User: How does a minibinder grip a surface that mixes charged side chains, exposed backbone and a few greasy residues? The target is an SIS domain-containing protein from Omnitrophica WOR_2 bacterium SM23_72.

Target sequence: MKEAYFQKLNGIFSRVECKNHTGQTLSFDKAVQLVIQWIMRLESEGKKVFLIGNGGSASIASHISIDLLKNAHVRSLTFNDASLLTCISNDLGFEFVFETPIRLLGETGDILFSISSSGRSKNILRATQKARQKGLLVVTFSGFSQNNPLRKLGDINFYVPSPSYGFVEIVHLVICHCIVDHLMQHYRRG

Starting binder: GRSLRDDPEYQGRVNMGNVYRRASQALARGEADFAIFVLERQYETLTNPKVKQLAASAIAEFKAKR

Computed backbone of the complex, before any changes:
């Protein structure tokens, strides 16, 4: 039971797939390097990172946003405030909860981390499409079906081949932390 | 009155203009490959034929300067 769980998780790490915006396969190291390079541009251009996700992926977004902000000194934000979520949901619809702040606050040159285990959540897809339209760079994190629509929308797309929310979310957090940890090595920020 | 900020055609032109300016700044810094990348990616989002034609011309111009 315990050994099978960790062996299954480890096997999933080895099968993570990365693709760019044209569907071309990238090595994991190359994909992470590109994301780090994009983040390093933000300060000189006065730009920022947004992170979005539902449920457990909202928790990942909040966690990584704190690490980017506090440890890497990157301007980073989430849209997980309860009054924001309830107001937009009640007045416009839940599908608009992340699209609306991206439309109003997102600027060309900003980066969006879009995190969805299914890659099919309407509120994530709408916000991701809006970000693309506004010239944000987009990094996606998906799982479940390899043909999910979110996987086709990013400039870098990380795919975790598992139907399990638990495994997908754990691996998404690890990938994000890998990005943060290597970014900090480049900056030597404490 | 209806705001131009809500018009998808107007927003598409504004967004393309913003990306063009960003690409121009990158080219001036010697980052031609990045400049071309952001232009090509923005091209994929366009639906208006006239804006697409202008974006294609910008991409060709930047490639010629690489």
């Amino acid at each position: 039971m315990k050994e099978a769980y960790f062996q299954k998780l480890n096997g999933i790490f080895s099968r993570v797939e990365c693709k760019n915006h044209t569907g071309q396969t990238l090595s994991f190291d190359k994909a992470v390097q590109l994301v780090i390079q994009w983040i390093m541009r933000l300060e000189s251009e006065g730009k920022k990172v947004f992170l979005i996700g539902n449920g457990g992926s909202a928790s990942i977004a909040s966690h990584i946003s704190i690490d980017l902000l506090k440890n890497a000194h990157v301007r980073s934000l989430t849209f997980n405030d309860a009054s924001l979520l309830t107001c937009i949901s009640n007045d416009l619809g839940f599908e608009f909860v992340f699209e609306t702040p991206i439309r109003l606050l997102g600027e060309t040159g900003d980066i969006l981390f879009s995190i969805s285990s299914s890659g099919r959540s309407k509120n994530i897809l709408r916000a991701t499409q809006k970000a693309r339209q506004k010239g944000l760079l987009v990094v996606t994190f998906s799982g479940f079906s390899q043909n999910n629509p979110l996987r086709k929308l990013g400039d870098i797309n990380f795919y975790v081949p598992s139907p399990s929310y638990g495994f997908v979310e754990i691996v998404h957090l690890v990938i994000c932390h890998c990005i943060v940890d290597h970014l900090m090595q480049h900056y030597r920020r404490g | 009155g209806r705001s131009l900020r809500d018009d998808p055609e107007y927003q598409g032109r504004v967004n393309m203009g913003n990306v063009y300016r960003r690409a121009s700044q990158a080219l001036a810094r010697g980052e031609a490959d990045f400049a071309i990348f952001v232009l090509e990616r923005q091209y994929e989002t366009l639906t208006n034929p006239k804006v697409k034609q202008l974006a294609a011309s910008a991409i060709a111009e930047f490639k010629a300067k690489r």

Expert: It has to cover nonpolar surface while finding partners for the polar groups it buries. All structures and binding effects here are computed estimates, untested by experiment.

User: Would you expect F34W/F37D/V38T to help this binder engage the target?

Expert: No, it should hinder engagement severely. In the binder's second helix, Phe34 packs against target Arg41 and Leu137, Phe37 against target His21, Trp38, Leu137 and Asp155, and Val38 grazes Leu137. The pose shifts, and none of the replacements keeps a steady contact. Burying aspartate near Asp155 is plausibly costly, but the three effects cannot be separated.

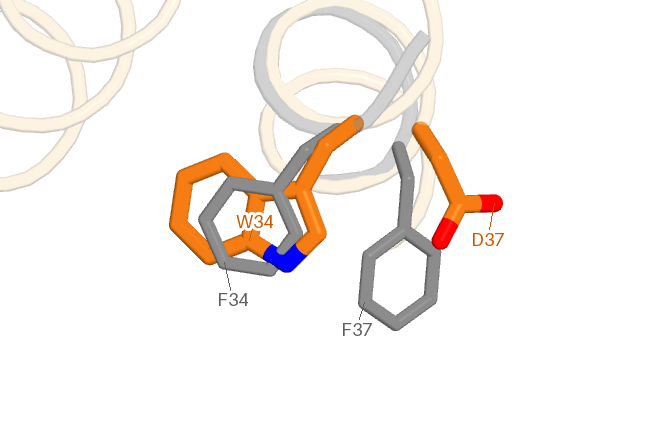
F37D and F34W, with the old binder laid onto the new pose and no target residue near enough to draw; close-ups show old side chains gray, new ones orange and target residues blue. Dashes in these pictures mark polar contacts in a single prediction; some don't hold up in repeat predictions, and the text doesn't count them.

User: Does R29K improve affinity?

Expert: Yes, predicted affinity improves, making this the current lead. Arg29, in the first helix, pairs with target Glu45 but sits near the positive target Arg41. Lysine only brushes target Ser44. Reduced repulsion might explain the gain, though Lys29 returns to Arg41's vicinity in other models.

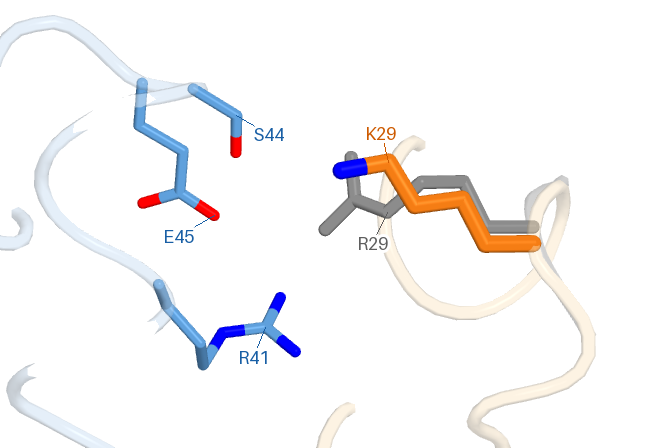
R29K with target Arg41, Ser44 and Glu45.

User: Would the binder bind better or worse after D6N/E44M/L46Y?

Expert: Better, by prediction, and all three changes carry forward. Met44 packs on target His21 and Thr22, replacing glutamate's hydrogen bond to His21 and salt bridge to target Arg132. In the following loop, Tyr46 packs on target Gln133 and hydrogen-bonds to its backbone, where leucine made no lasting contact. Binder Gln42 and Thr45 gain hydrogen bonds to Arg132, while position 6 stays off the interface. No single change can take the credit.

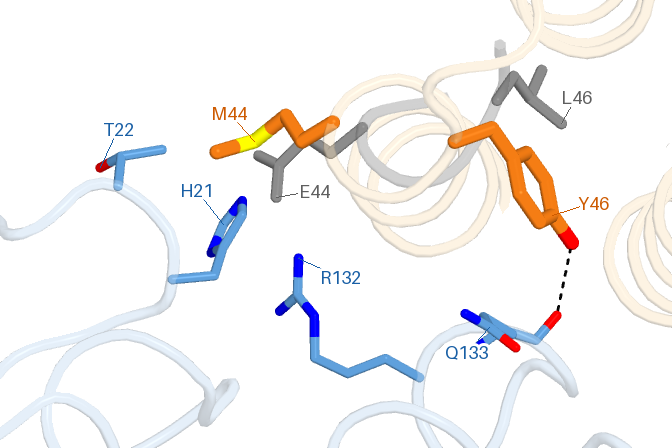
E44M and L46Y with target His21, Thr22, Arg132 and Gln133.

User: Should K29R/E31K/R41P help engagement?

Expert: No, it should hinder it badly, and no reliable pose emerges. Binder Glu31 had formed a salt bridge with target Arg41, which lysine would repel. The binder's own Arg41 had paired with target Asp155 and hydrogen-bonded to the backbone of target Leu136. Proline can do neither and probably distorts the helix. Position 29 also reverts, so the blame is shared uncertainly.

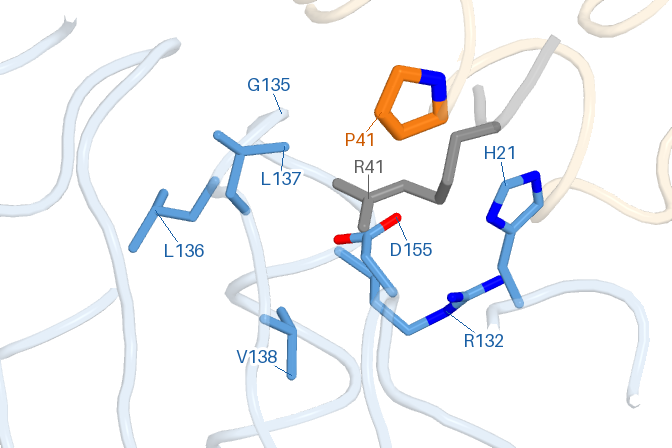
R41P with target His21, Arg132, Leu136 and Asp155 among the surrounding residues.

User: Can you tell me whether Q25R improves affinity?

Expert: No, predicted affinity is steady, and the current lead stays. Neither side chain at this first-helix position makes a lasting target contact.

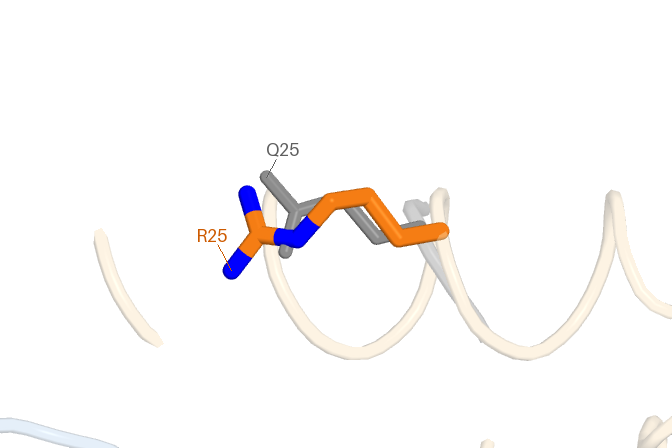
Q25R, with no target residue close enough to draw.

User: Better or worse after R22F?

Expert: Better, the models suggest, and this becomes the current lead. Binder Arg22 packed on target Thr108 and Gly109 and paired with Glu45, but lay near target Arg41. Phenylalanine keeps that packing without the charge. Flat, neutral cover for this loop seems worth more than the salt bridge, even though binder Asn18 loses its packing on Thr108.

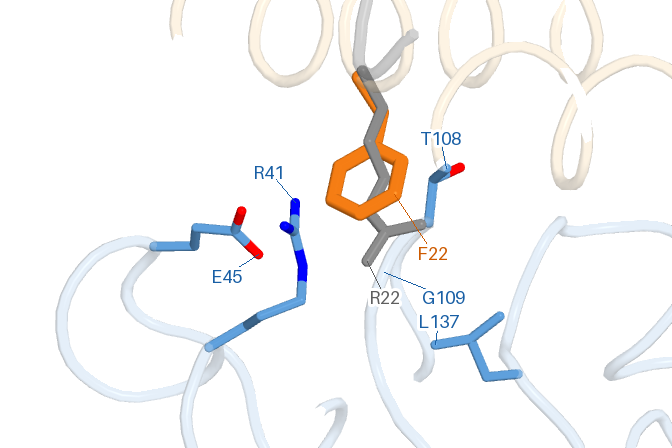
R22F with target Arg41, Glu45, Thr108, Gly109 and Leu137.

User: Would you expect M44L to help?

Expert: No, modelled engagement seems unaffected, so methionine stays. Leucine only skims target His21, Thr22 and Arg132, suggesting that close packing here matters little.

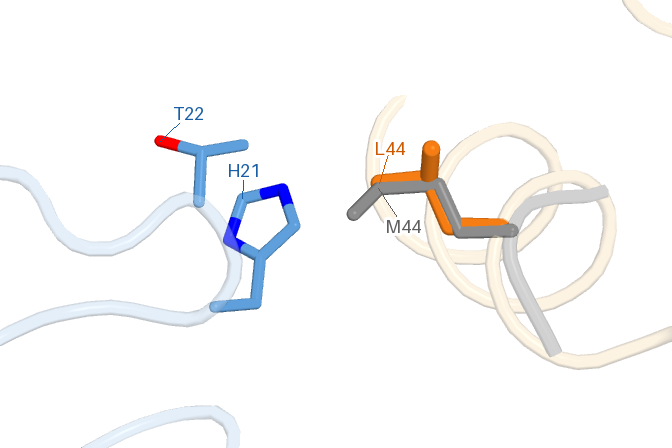
M44L with target His21 and Thr22.

User: Does F22Q/F34W/R41L raise affinity?

Expert: No, predicted affinity drops sharply, with no trustworthy pose. The mutant removes the binder's ring over target Thr108 and Gly109, enlarges the ring against Leu137, and strips out the arginine that pairs with Asp155. Any of these could be responsible.

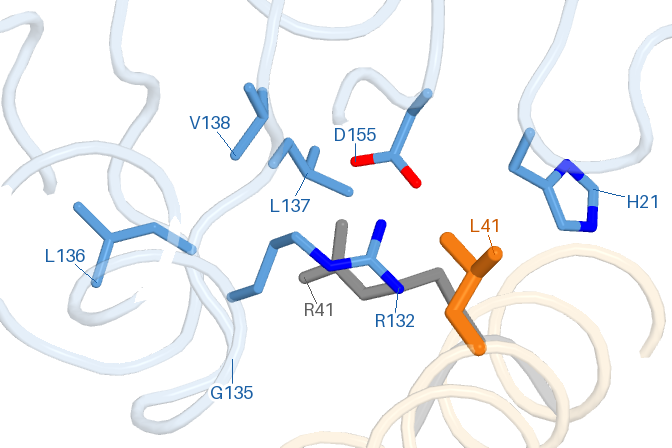
R41L laid onto the earlier pose, with target His21, Arg132, Leu136 and Asp155 among the surrounding residues.

User: How would the binder fare after F37N?

Expert: Much worse, by prediction. Phenylalanine spans target His21, Trp38, Leu137 and Asp155, while asparagine hardly reaches His21. Binder Gln42 also loses its hydrogen bond to target Gln133. A small polar group presumably leaves this largely nonpolar patch unfilled.

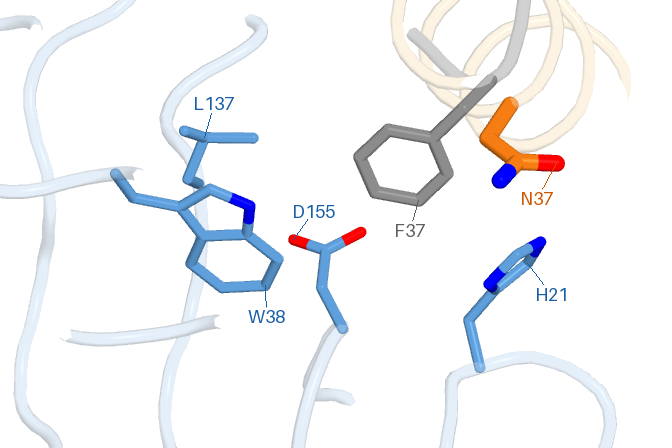
F37N with target His21, Trp38, Leu137 and Asp155.

User: Might T45D help engagement?

Expert: No, it should hinder it greatly. Binder Thr45 hydrogen-bonds to target Arg132 and packs on both Arg132 and Gln133. Aspartate makes a salt bridge with Arg132 but loses that packing, and binder Asn15, Gln42 and Tyr46 each lose a contact with Gln133. The charge pair apparently cannot repay the disruption.

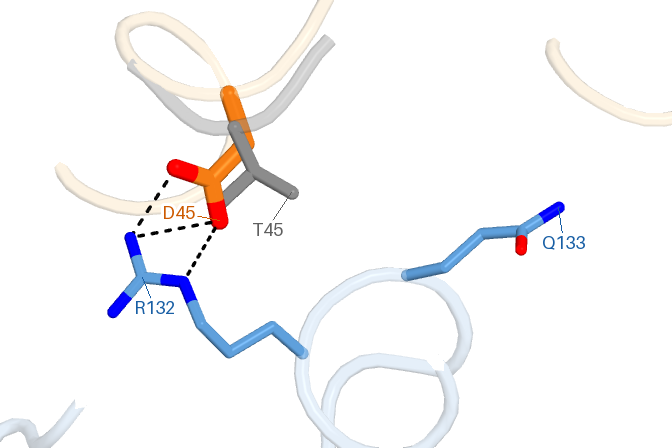
T45D with target Arg132 and Gln133.

User: Does affinity improve with F22V?

Expert: No, predicted affinity drops. Valine still packs on target Thr108 but misses Gly109, and binder Asn18 regaining Thr108 does not compensate. Since valine is also neutral, phenylalanine's breadth probably matters too.

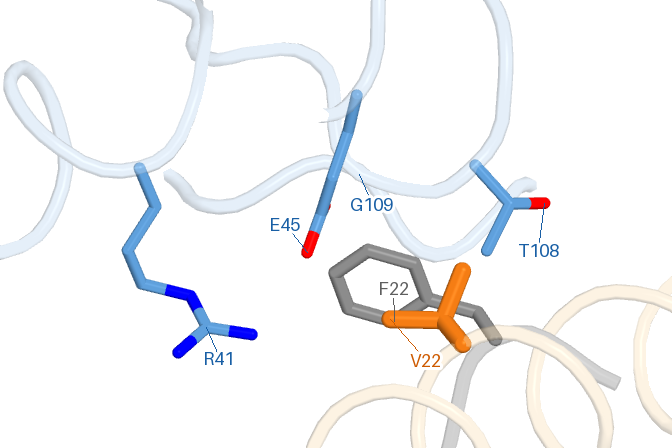
F22V with target Arg41, Glu45, Thr108 and Gly109.

User: Would binding be better or worse with N15K?

Expert: Far worse, according to the models. Asn15, in the first helix, packs on target Gln133 and hydrogen-bonds to its backbone. Lysine loses both interactions and puts its charge near target Lys130, likely adding repulsion.

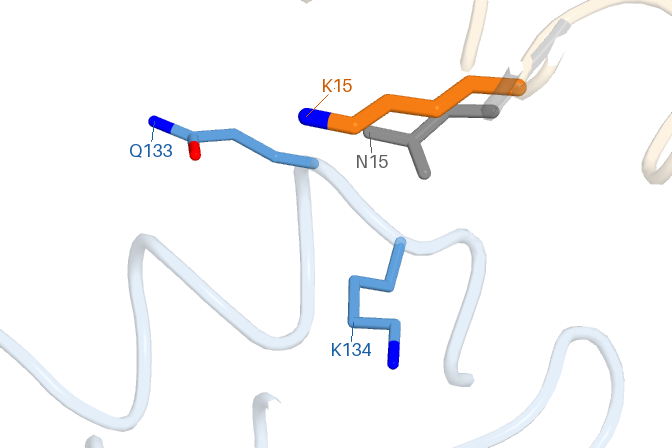
N15K with target Gln133 and Lys134.

User: Would N18Y help the binder engage?

Expert: No, it should hinder it substantially. Both side chains merely graze target Thr108, so the local contacts don't explain it. However, binder Asn15 and Tyr46 lose their hydrogen bonds to the Gln133 backbone, with Asn15 switching to target Lys134. The bulky ring may nudge the binder out of register.

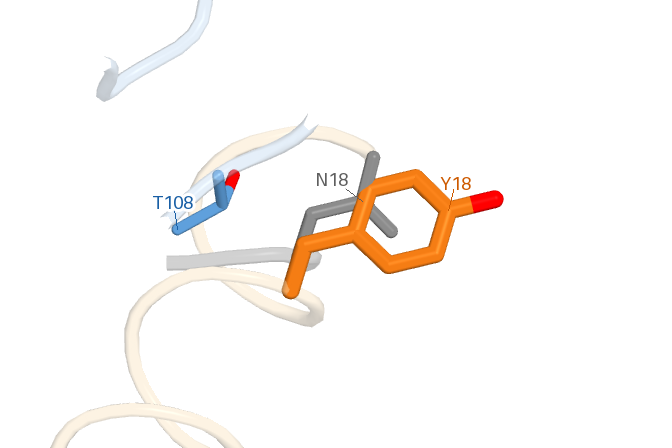
N18Y with target Thr108.

User: Is affinity improved by F34G?

Expert: No, predicted affinity falls steeply, and the binder finds no dependable pose. Glycine removes the ring lying on target Arg41 and Leu137, and may also loosen the second helix.

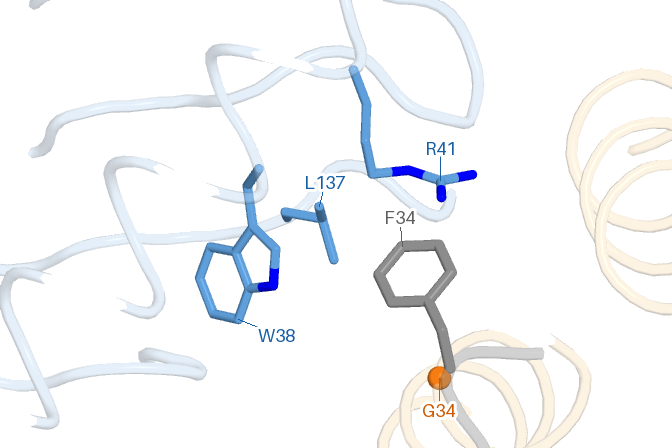
F34G laid onto the earlier pose, with target Trp38, Arg41 and Leu137.

User: Better or worse after F37L?

Expert: Much worse, in the models. Leucine keeps the packing on target His21 but loses Trp38, Leu137 and Asp155, although binder Phe34 picks up Trp38. Taken with the asparagine mutant, this suggests the patch needs a ring's size and shape as well as nonpolar character.

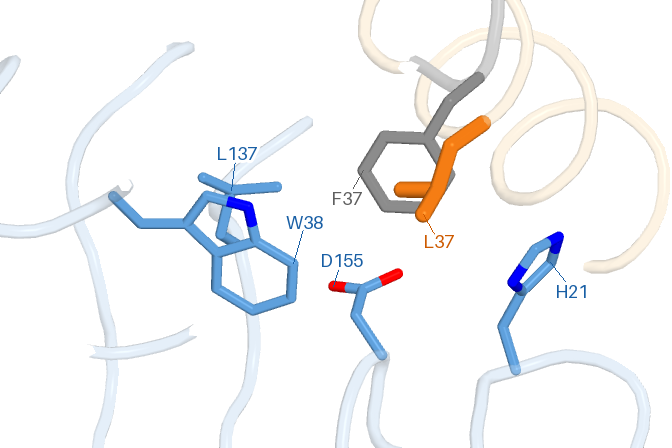
F37L with target His21, Trp38, Leu137 and Asp155.

User: Would you expect N18D/A26S/F34Y to help?

Expert: No, it should hinder engagement. Binder Ser26 hydrogen-bonds to target Arg41, which alanine only brushed, and position 18 still just grazes Thr108. Tyr34 keeps target Arg41 but loses Leu137, while binder Arg41 stops packing on His21 and Arg132. The lost packing may outweigh the new bond, though no change is isolated.

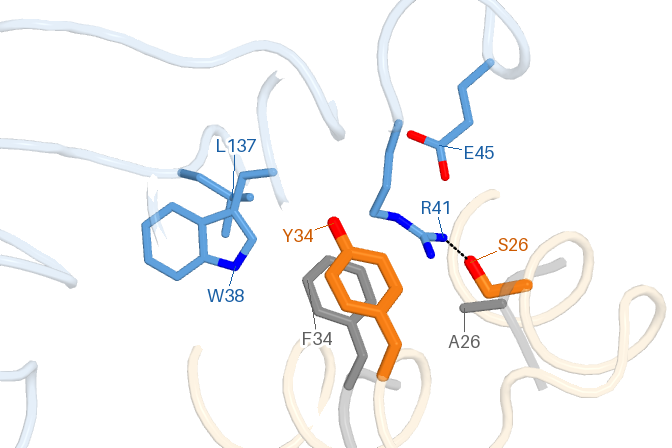
F34Y and A26S with target Trp38, Arg41, Glu45 and Leu137.

User: Does Y46R improve affinity?

Expert: No, predicted affinity drops heavily. Like tyrosine, arginine packs on target Gln133 and hydrogen-bonds to its backbone, so its own contacts don't explain the loss. Binder Gln42 loses its bond to Gln133, and binder Arg41 its packing on Arg132. Extra positive charge may be unwelcome on this basic stretch.

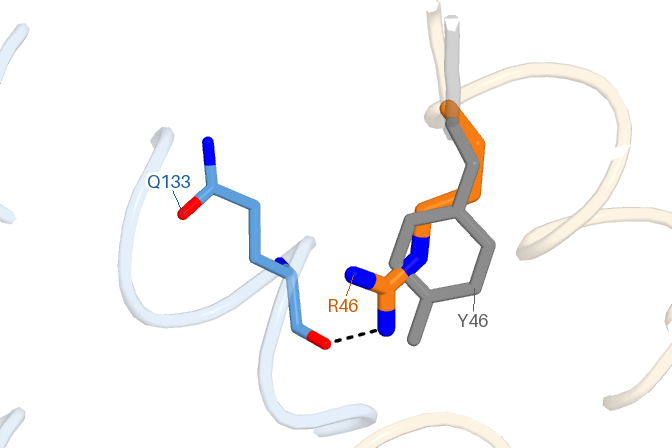
Y46R with target Gln133.

User: Which design comes out best overall?

Expert: The one carrying D6N/R22F/R29K/E44M/L46Y, which is predicted to bind far better than the start, with a confidently modelled interface.

Final binder: GRSLRNDPEYQGRVNMGNVYRFASQALAKGEADFAIFVLERQYMTYTNPKVKQLAASAIAEFKAKR

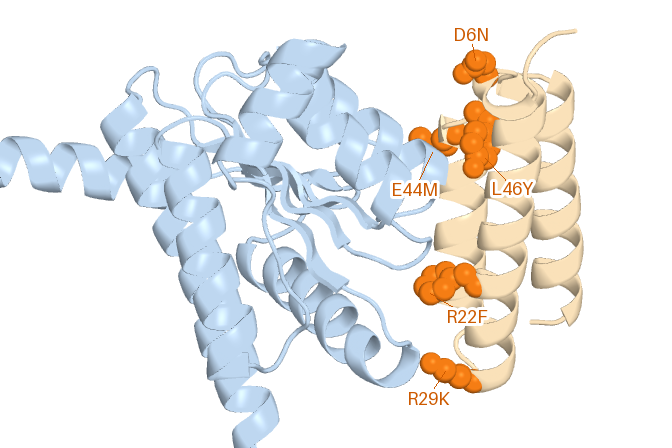
The final complex, with the target pale blue, the binder pale orange and side chains that differ from the start as orange spheres.

User: So what does this target want from a binder?

Expert: The predictions favor phenylalanine at binder position 37 over target His21, Trp38 and Leu137, at 34 against target Arg41 and Leu137, and at 22 over Thr108 and Gly109. Around target Arg132 and Gln133, they favor neutral hydrogen-bonding residues: binder Asn15, Gln42, Thr45 and Tyr46. Binder Arg41 and Glu31 supply salt bridges to target Asp155 and Arg41 respectively and look worth keeping, though neither is changed alone. Lysine is preferred to arginine at 29, while 44 accepts methionine or leucine.

The models disfavor shrinking the three phenylalanines, adding bulk at 18, placing positive charge at 15 or 46, and trading Thr45's packing for a salt bridge.